Target: putative addiction module antidote protein, from bacteria.

Target sequence: MTLKTKPYEFAQHVETEEDIREYLTAFLEEDGAQGFIDALGHLAKKKGMTEVARSAGVSRQNLYRTLTANGNPSFVTVNKVVKALGCELVIA

Starting nanobody, numbered sequentially along the chain: QVQLVESGGGLVQAGGSLRLSCAASERTSSIYSMGWFRQAPGKEREFVAAIDWPFDITDYADSVKGRFTISRDNNKNTISLQMNSLKPEDTAVYYCAASTRLIRLRSRELYAHWGQGTQVTVSS

Here is the predicted structure of the unmutated complex.
């Protein structure tokens, strides 16, 4: 039996809506609202803050200011960003 | 299947240093994150440090921050944990973990792939 030593390919992109949902859900469940906001920030930066702002209909400066560590975006902003990422908030 | 191979454990005096390494092998999916957890006798496996590739984020447990440094080598698909200023309370089996999905780095239960562990013993 020959051991494989070839390098693994590492993910450079976030590809699926399911990944986004699970990521956001995990932070919300474990770290509450602040965790959810932090996770939104990670996703928005990766997708492109300018594109997220345009899609969400909010200013780019607002997103940079509020979707960071210790940020406090309005719920309206949060909802618009979630939709811009391809997800929806629902009450189960 | 992701297979993880740890190395670098051993016995060291308090105040000393060790460097752990973990290599991922066998390509089945892209790796999103890798990290280190540790388990001392009679205790739960706890988070030590982790890194993800999509966001280039590193995270550390408070108990090791400033003493341990996680680093990665994208060309070799490995991570290392440099452990400095070791204390007796750092004695544990250290496990490498990996995920092929985007996850919260601190959440032990979200890592689907684990190494066999390497013993680190810090004596005084």
């Amino acid at each position: 039996m020959t051991l494989k030593t070839k390098p693994y390919e590492f993910a450079q992109h976030v590809e699926t809506e399911e990944d986004i949902r699970e990521y956001l859900t995990a932070f919300l469940e474990e770290d509450g609202a602040q965790g959810f906001i932090d996770a939104l920030g990670h996703l928005a930066k990766k997708k492109g803050m300018t594109e997220v702002a345009r899609s969400a209909g909010v200013s780019r400066q607002n997103l940079y200011r509020t979707l960071t560590a210790n940020g406090n975006p309005s719920f309206v902003t949060v909802n618009k960003v979630v939709k811009a990422l391809g997800c929806e908030l629902v009450i189960a | 299947q992701v297979q993880l191979v740890e190395s670098g454990g051993g016995l060291v005096q308090a105040g000393g240093s060790l460097r752990l390494s973990c290599a991922a092998s066998e390509r089945t999916s892209s790796i999103y994150s890798m990290g280190w957890f540790r388990q001392a006798p009679g205790k739960e496996r706890e988070f030590v440090a982790a890194i993800d590739w999509p966001f280039d984020i590193t995270d550390y447990a408070d108990s090791v921050k400033g003493r341990f440094t996680i680093s990665r080598d994208n060309n070799k698909n490995t991570i290392s944990l440099q452990m400095n200023s070791l204390k007796p309370e750092d004695t544990a089996v250290y496990y490498c973990a990996a995920s092929t999905r985007l996850i919260r780095l601190r959440s032990r239960e979200l890592y689907a792939h684990w190494g066999q562990g390497t013993q680190v013993t810090v004596s005084s």

All structures and binding effects reported here were predicted; none were measured.

## Variant 1: W53L

The W53L variant was predicted to be a much weaker binder than the current lead, the starting design. W53, in CDR2, had packed against target F10, and with leucine there the binder could not be placed reliably. The smaller side chain probably could not replace the broad aromatic surface of tryptophan. The mutation was dropped.

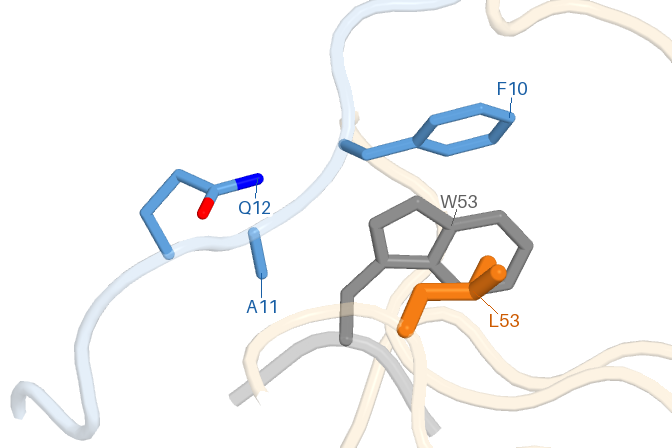
W53L overlaid on the earlier pose near target F10, A11 and Q12, with the old side chain gray, the new one orange and target residues blue. Only one of the repeated predictions is pictured each time, with dashes for its possible hydrogen bonds; the text follows the consensus of the predictions, so the two can differ.

## Variant 2: S29Y+R101P

When S29Y+R101P was introduced, predicted affinity fell sharply, and neither mutation was kept. S29 in CDR1 had only grazed target Y8 and E9, whereas R101 in CDR3 had formed salt bridges with the target's helical E18, D19 and E22. No dependable complex emerged. Proline removes the charge and constrains the backbone, making it the likelier cause, although the mutations were not separated.

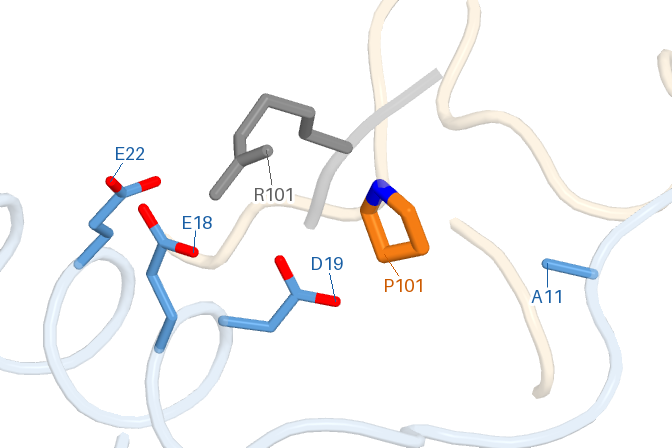
R101P overlaid on the earlier pose near target A11, E18, D19 and E22.

## Variant 3: F55M+R101N

The modelled effect of F55M+R101N on target engagement was a large reduction, and the pair was discarded. F55 in CDR2 had rested among target V14, Y23, H42, L43 and K46. Methionine is hydrophobic but lacks a flat ring, and asparagine cannot reproduce the salt bridges of R101. Either loss could explain why the binder's position became uncertain.

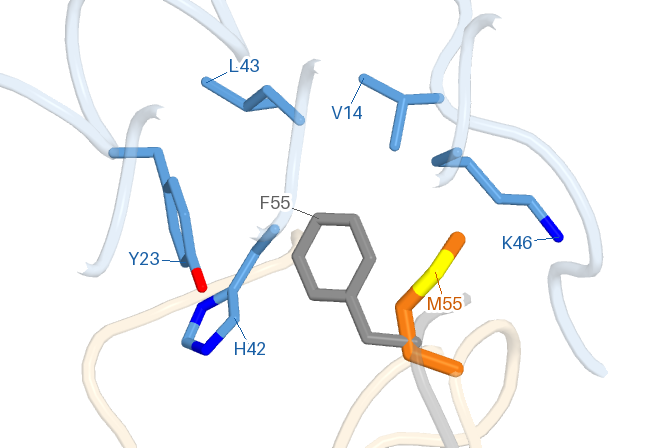
F55M overlaid on the earlier pose among target V14, Y23, H42, L43 and K46.

## Variant 4: S30Y+W53L

S30Y+W53L was assessed, and its predicted binding fell far short of the current lead, which stayed in place. Binder S30 in CDR1 had lain against target A11, and W53 against target F10, but the variant's contacts could not be established. Because W53L alone had produced a large loss, this result said little about tyrosine at position 30.

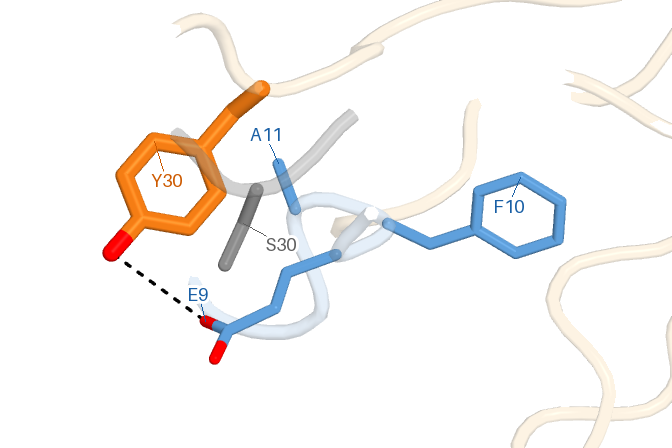
S30Y beside target E9, F10 and A11.

## Variant 5: I31L

The I31L variant was predicted to bind far more weakly than the current lead and was rejected. Binder I31 in CDR1 had packed on target Y8 and F10 while its backbone hydrogen-bonded to the backbones of target E9 and A11. Leucine has the same size and backbone groups, yet gave no well-defined complex. In this pose, branching close to the backbone may have helped align CDR1 with the target chain.

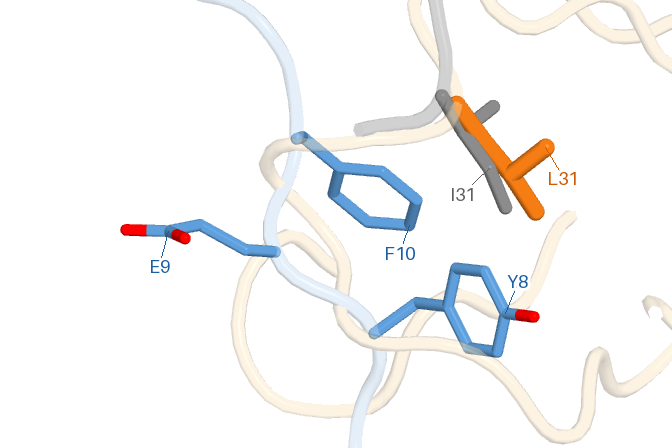
I31L overlaid on the earlier pose near target Y8, E9 and F10.

## Variant 6: S29L+I31T

With S29L+I31T in the binder, computed affinity dropped steeply, so the lead was unchanged. Leucine added bulk where S29 had just brushed target Y8 and E9. Threonine kept the branching of I31 but offered a smaller, more polar surface to the rings of target Y8 and F10. Either might have disturbed CDR1, but the modelled complex was too uncertain to tell.

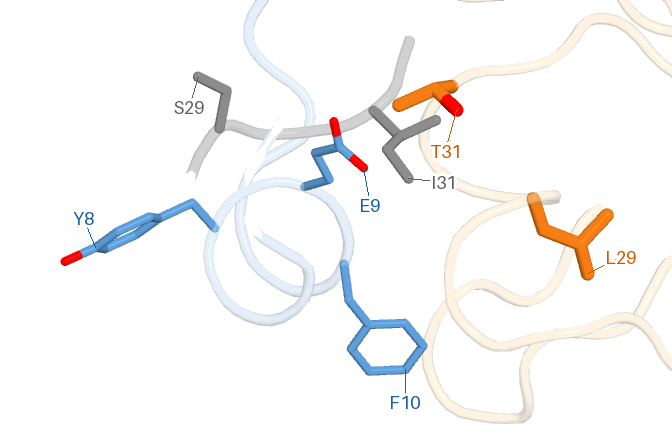
I31T and S29L beside target Y8, E9 and F10.

## Variant 7: R104S+S107T

Predicted target engagement was greatly reduced by R104S+S107T, and both CDR3 mutations were set aside. R104 had lain along target A26, F27 and E30 and formed a salt bridge with target D31, while S107 had made only marginal contact with target E30. The variant had no settled position. Serine lacks both the reach and the charge of arginine, so R104S was the more plausible, though unproven, cause.

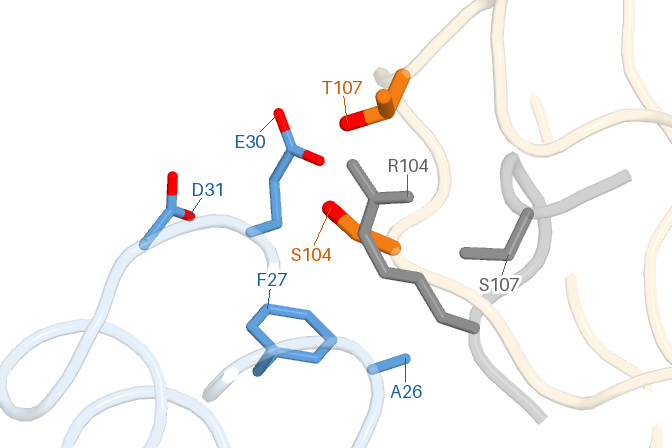
R104S and S107T beside target A26, F27, E30 and D31.

## Variant 8: S30Y+I31Y+Y32T

On assessment, S30Y+I31Y+Y32T underperformed the current lead by a wide predicted margin and was not retained. Binder S30 and Y32 had both packed on target A11, with I31 between them against target Y8 and F10. Two adjacent tyrosines may have crowded this close approach of the backbones, while threonine removed a ring. Without a trustworthy pose, no single mutation could be blamed.

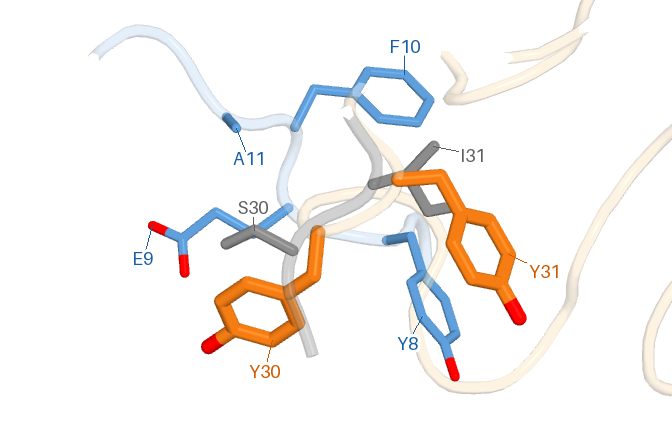
S30Y and I31Y overlaid on the earlier pose near target Y8, E9, F10 and A11.

## Variant 9: E26L+S30R+Y32M

The E26L+S30R+Y32M variant was modelled as a much weaker binder than the current lead and went no further. In CDR1, E26 had packed on target Y8, and S30 and Y32 on target A11. The replacements could not be placed with confidence. Arginine may have been too large for the space serine occupied, but the old contacts did not single out a cause.

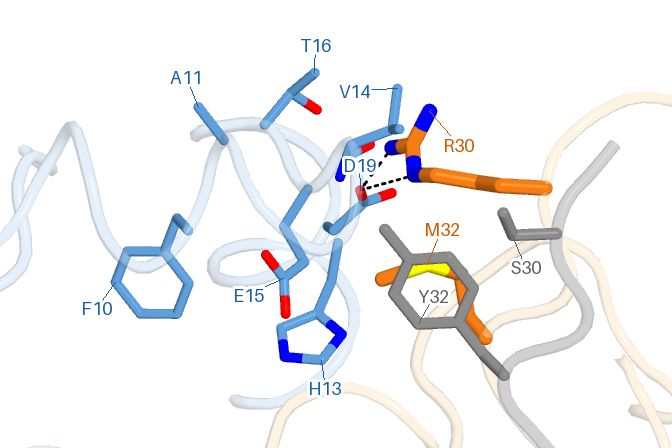
S30R and Y32M near target F10, A11 and H13 to T16.

## Variant 10: S29F+Y32V+W53L

Introducing S29F+Y32V+W53L lowered predicted affinity greatly, and the starting design remained the lead. The mutations put a ring at the glancing contact with target Y8 and E9 and removed the rings that had met target A11 and F10. The binding geometry was left unresolved. W53L could account for the loss by itself, so the two CDR1 mutations could not be judged.

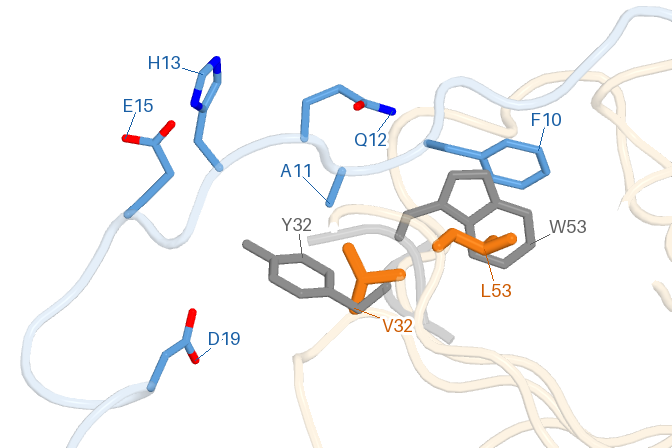
W53L and Y32V overlaid on the earlier pose near target F10 to H13, E15 and D19.

## Variant 11: E26L+F55V+R104F

The computed effect of E26L+F55V+R104F was far poorer target engagement, and none of the three was kept. Besides altering the contact of binder E26 with target Y8, the variant shortened the side chain reaching toward target Y23, H42 and L43, and removed the charge paired with target D31. No reliable arrangement was found, plausibly because several parts of the interface were disturbed at once.

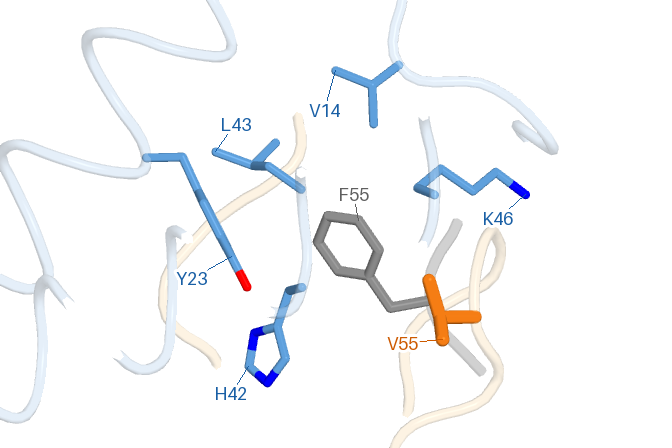
F55V overlaid on the earlier pose among target V14, Y23, H42, L43 and K46.

## Variant 12: F55I+L102I

F55I+L102I was evaluated and predicted to perform far below the current lead, so it was discarded. F55 and the CDR3 residue L102 had both packed on target V14 and Y23, with L102 also meeting target D19. Both replacements were hydrophobic, yet the binder's placement became ambiguous. This suggested that the shared patch depended on side-chain shape as well as hydrophobicity.

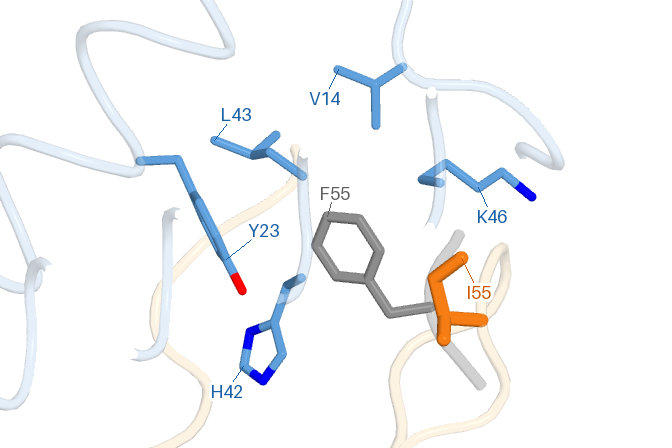
F55I overlaid on the earlier pose among target V14, Y23, H42, L43 and K46.

## Variant 13: P54W

The P54W variant was predicted to be a stronger binder than the current lead and replaced it. P54 in CDR2 had contributed only a backbone hydrogen bond to target K46. Tryptophan kept that bond and added packing against target A11, E15 and K46.

The pose shifted, so that binder I31 and the framework residue N77 lost their packing on target Y8, and F55 lost its contact with target V14. The large indole ring, which can lie against the aliphatic portions of glutamate and lysine, apparently more than made up for these losses. Removing proline's backbone constraint may also have helped.

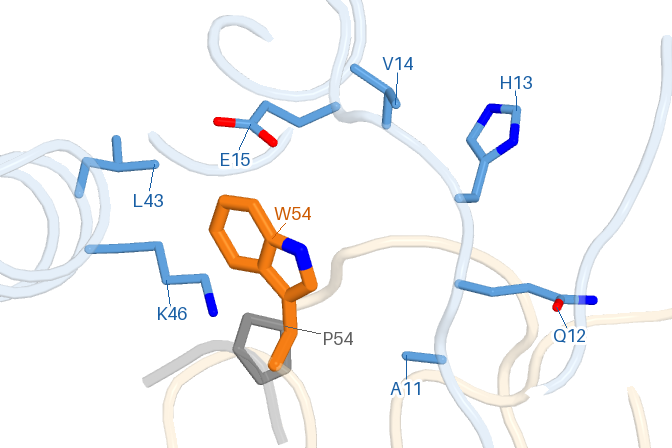
P54W beside target A11 to E15, L43 and K46.

## Variant 14: S30T+F55R+L102R

When S30T+F55R+L102R was added to the new lead, predicted affinity fell sharply, and only P54W was carried forward. Binder S30 now just skimmed target F10, while F55 packed on target Y23, H42, L43 and K46, and L102 on target Y23. The variant yielded no credible complex. Two arginines probably suited this largely nonpolar patch poorly, especially with the positive target K46 nearby.

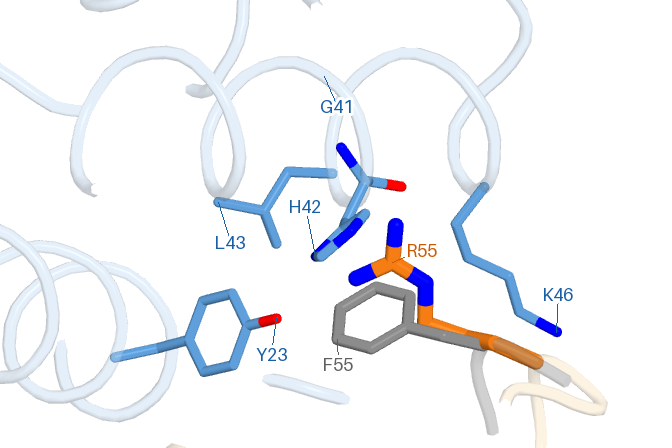
F55R overlaid on the earlier pose among target Y23, G41, H42, L43 and K46.

## Variant 15: I31F+I57M

Modelled target engagement improved with I31F+I57M, and this variant became the current lead. Binder I31 had by now only a faint contact with target F10, and phenylalanine did no more. In CDR2, M57 packed on target H42 as I57 had. The pose shifted again, and flexible methionine may have fitted the histidine ring better, but the contacts neither explained the gain nor assigned it to one mutation.

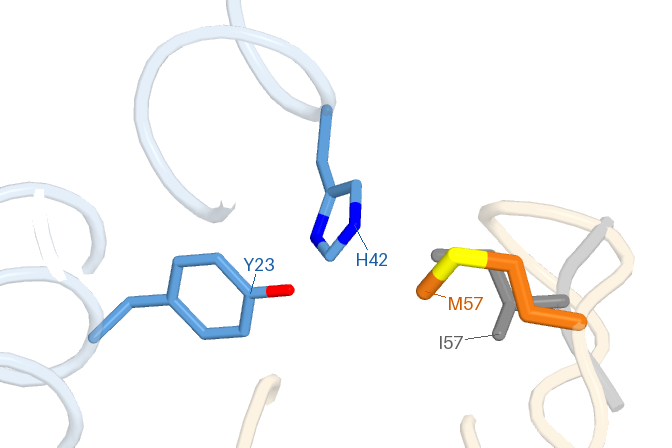
I57M beside target Y23 and H42.

## Variant 16: S30G+R101S+I103V

S30G+R101S+I103V was assessed; in the prediction it badly underperformed the current lead and was dropped. In that lead, binder S30 packed on target A11, R101 formed salt bridges with target D19 and E22, and I103 in CDR3 lightly touched target Y23. The variant could not be positioned reliably. As with proline and asparagine at position 101, losing the positive charge was a likely cause, though other mutations again accompanied it.

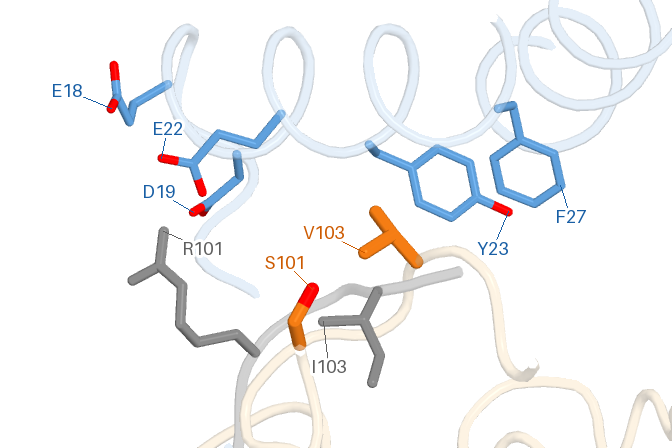
I103V and R101S overlaid on the earlier pose near target E18, D19, E22, Y23 and F27.

## Variant 17: S30A+F31I+Y32I

The S30A+F31I+Y32I variant was predicted to bind more strongly than the current lead and was adopted. Binder S30 had packed on target A11 and F31 had grazed target F10, but neither A30 nor the restored I31 held a consistent contact. Y32 had loosely touched target A11, H13 and V14, whereas I32 packed on V14. A compact hydrophobic side chain may suit that valine better, although the three mutations were not tested separately. Phenylalanine at position 31 was evidently dispensable in this combination.

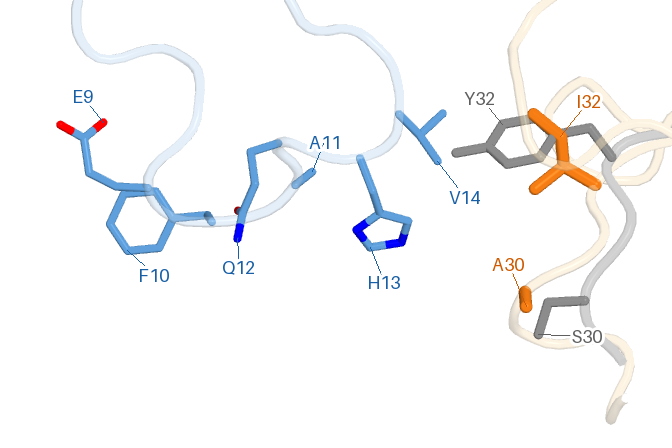
Y32I and S30A near target E9 to V14.

## Final design

Variant 17 was the best overall. It differed from the starting design by S30A+Y32I+P54W+I57M and was predicted to bind far better, with a confidently modelled interface.

Final sequence: QVQLVESGGGLVQAGGSLRLSCAASERTSAIISMGWFRQAPGKEREFVAAIDWWFDMTDYADSVKGRFTISRDNNKNTISLQMNSLKPEDTAVYYCAASTRLIRLRSRELYAHWGQGTQVTVSS

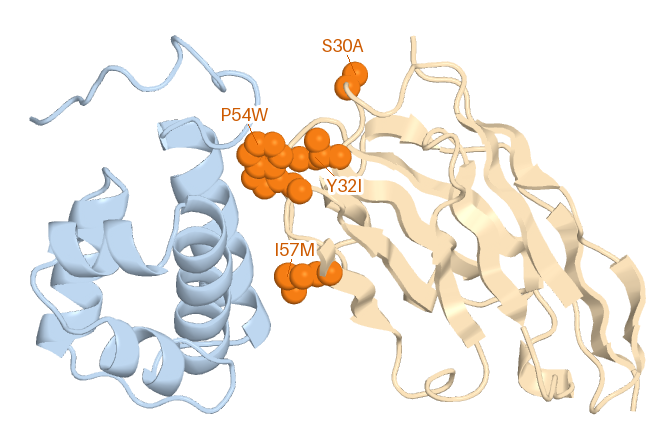
The whole final complex, with the target pale blue, the binder pale orange and side chains that differ from the start shown as orange spheres.

## What the predictions favored

In CDR2, the predictions favored aromatic side chains at positions 54 and 55. W54, the only gain traced to a single mutation, ended up packed on target V14, E15 and K46, with hydrogen bonds to E15 and K46. F55 met target Y23, H42, L43 and K46. Nonpolar residues surrounded this pair: binder M57 on target H42, L102 on target Y23 and I32 on target V14.

In CDR3, they favored long, positive side chains facing the target's acidic helical surface, with R101 paired to target D19 and E22, and R104 lying across target A26, F27 and E30 to reach D31. Binder E109 remained near the like-charged target E30 and was never varied.

The predictions argued against removing either arginine, putting aliphatic or charged residues at position 55, or placing bulky residues at position 30, although each was tested only alongside other mutations. W53L and I31L were each costly alone in the starting pose, even though neither position held a steady contact in the final one. Overall, the modelled target favored well-fitted aromatic and nonpolar packing around V14, Y23, H42 and K46, together with arginines for its acidic residues.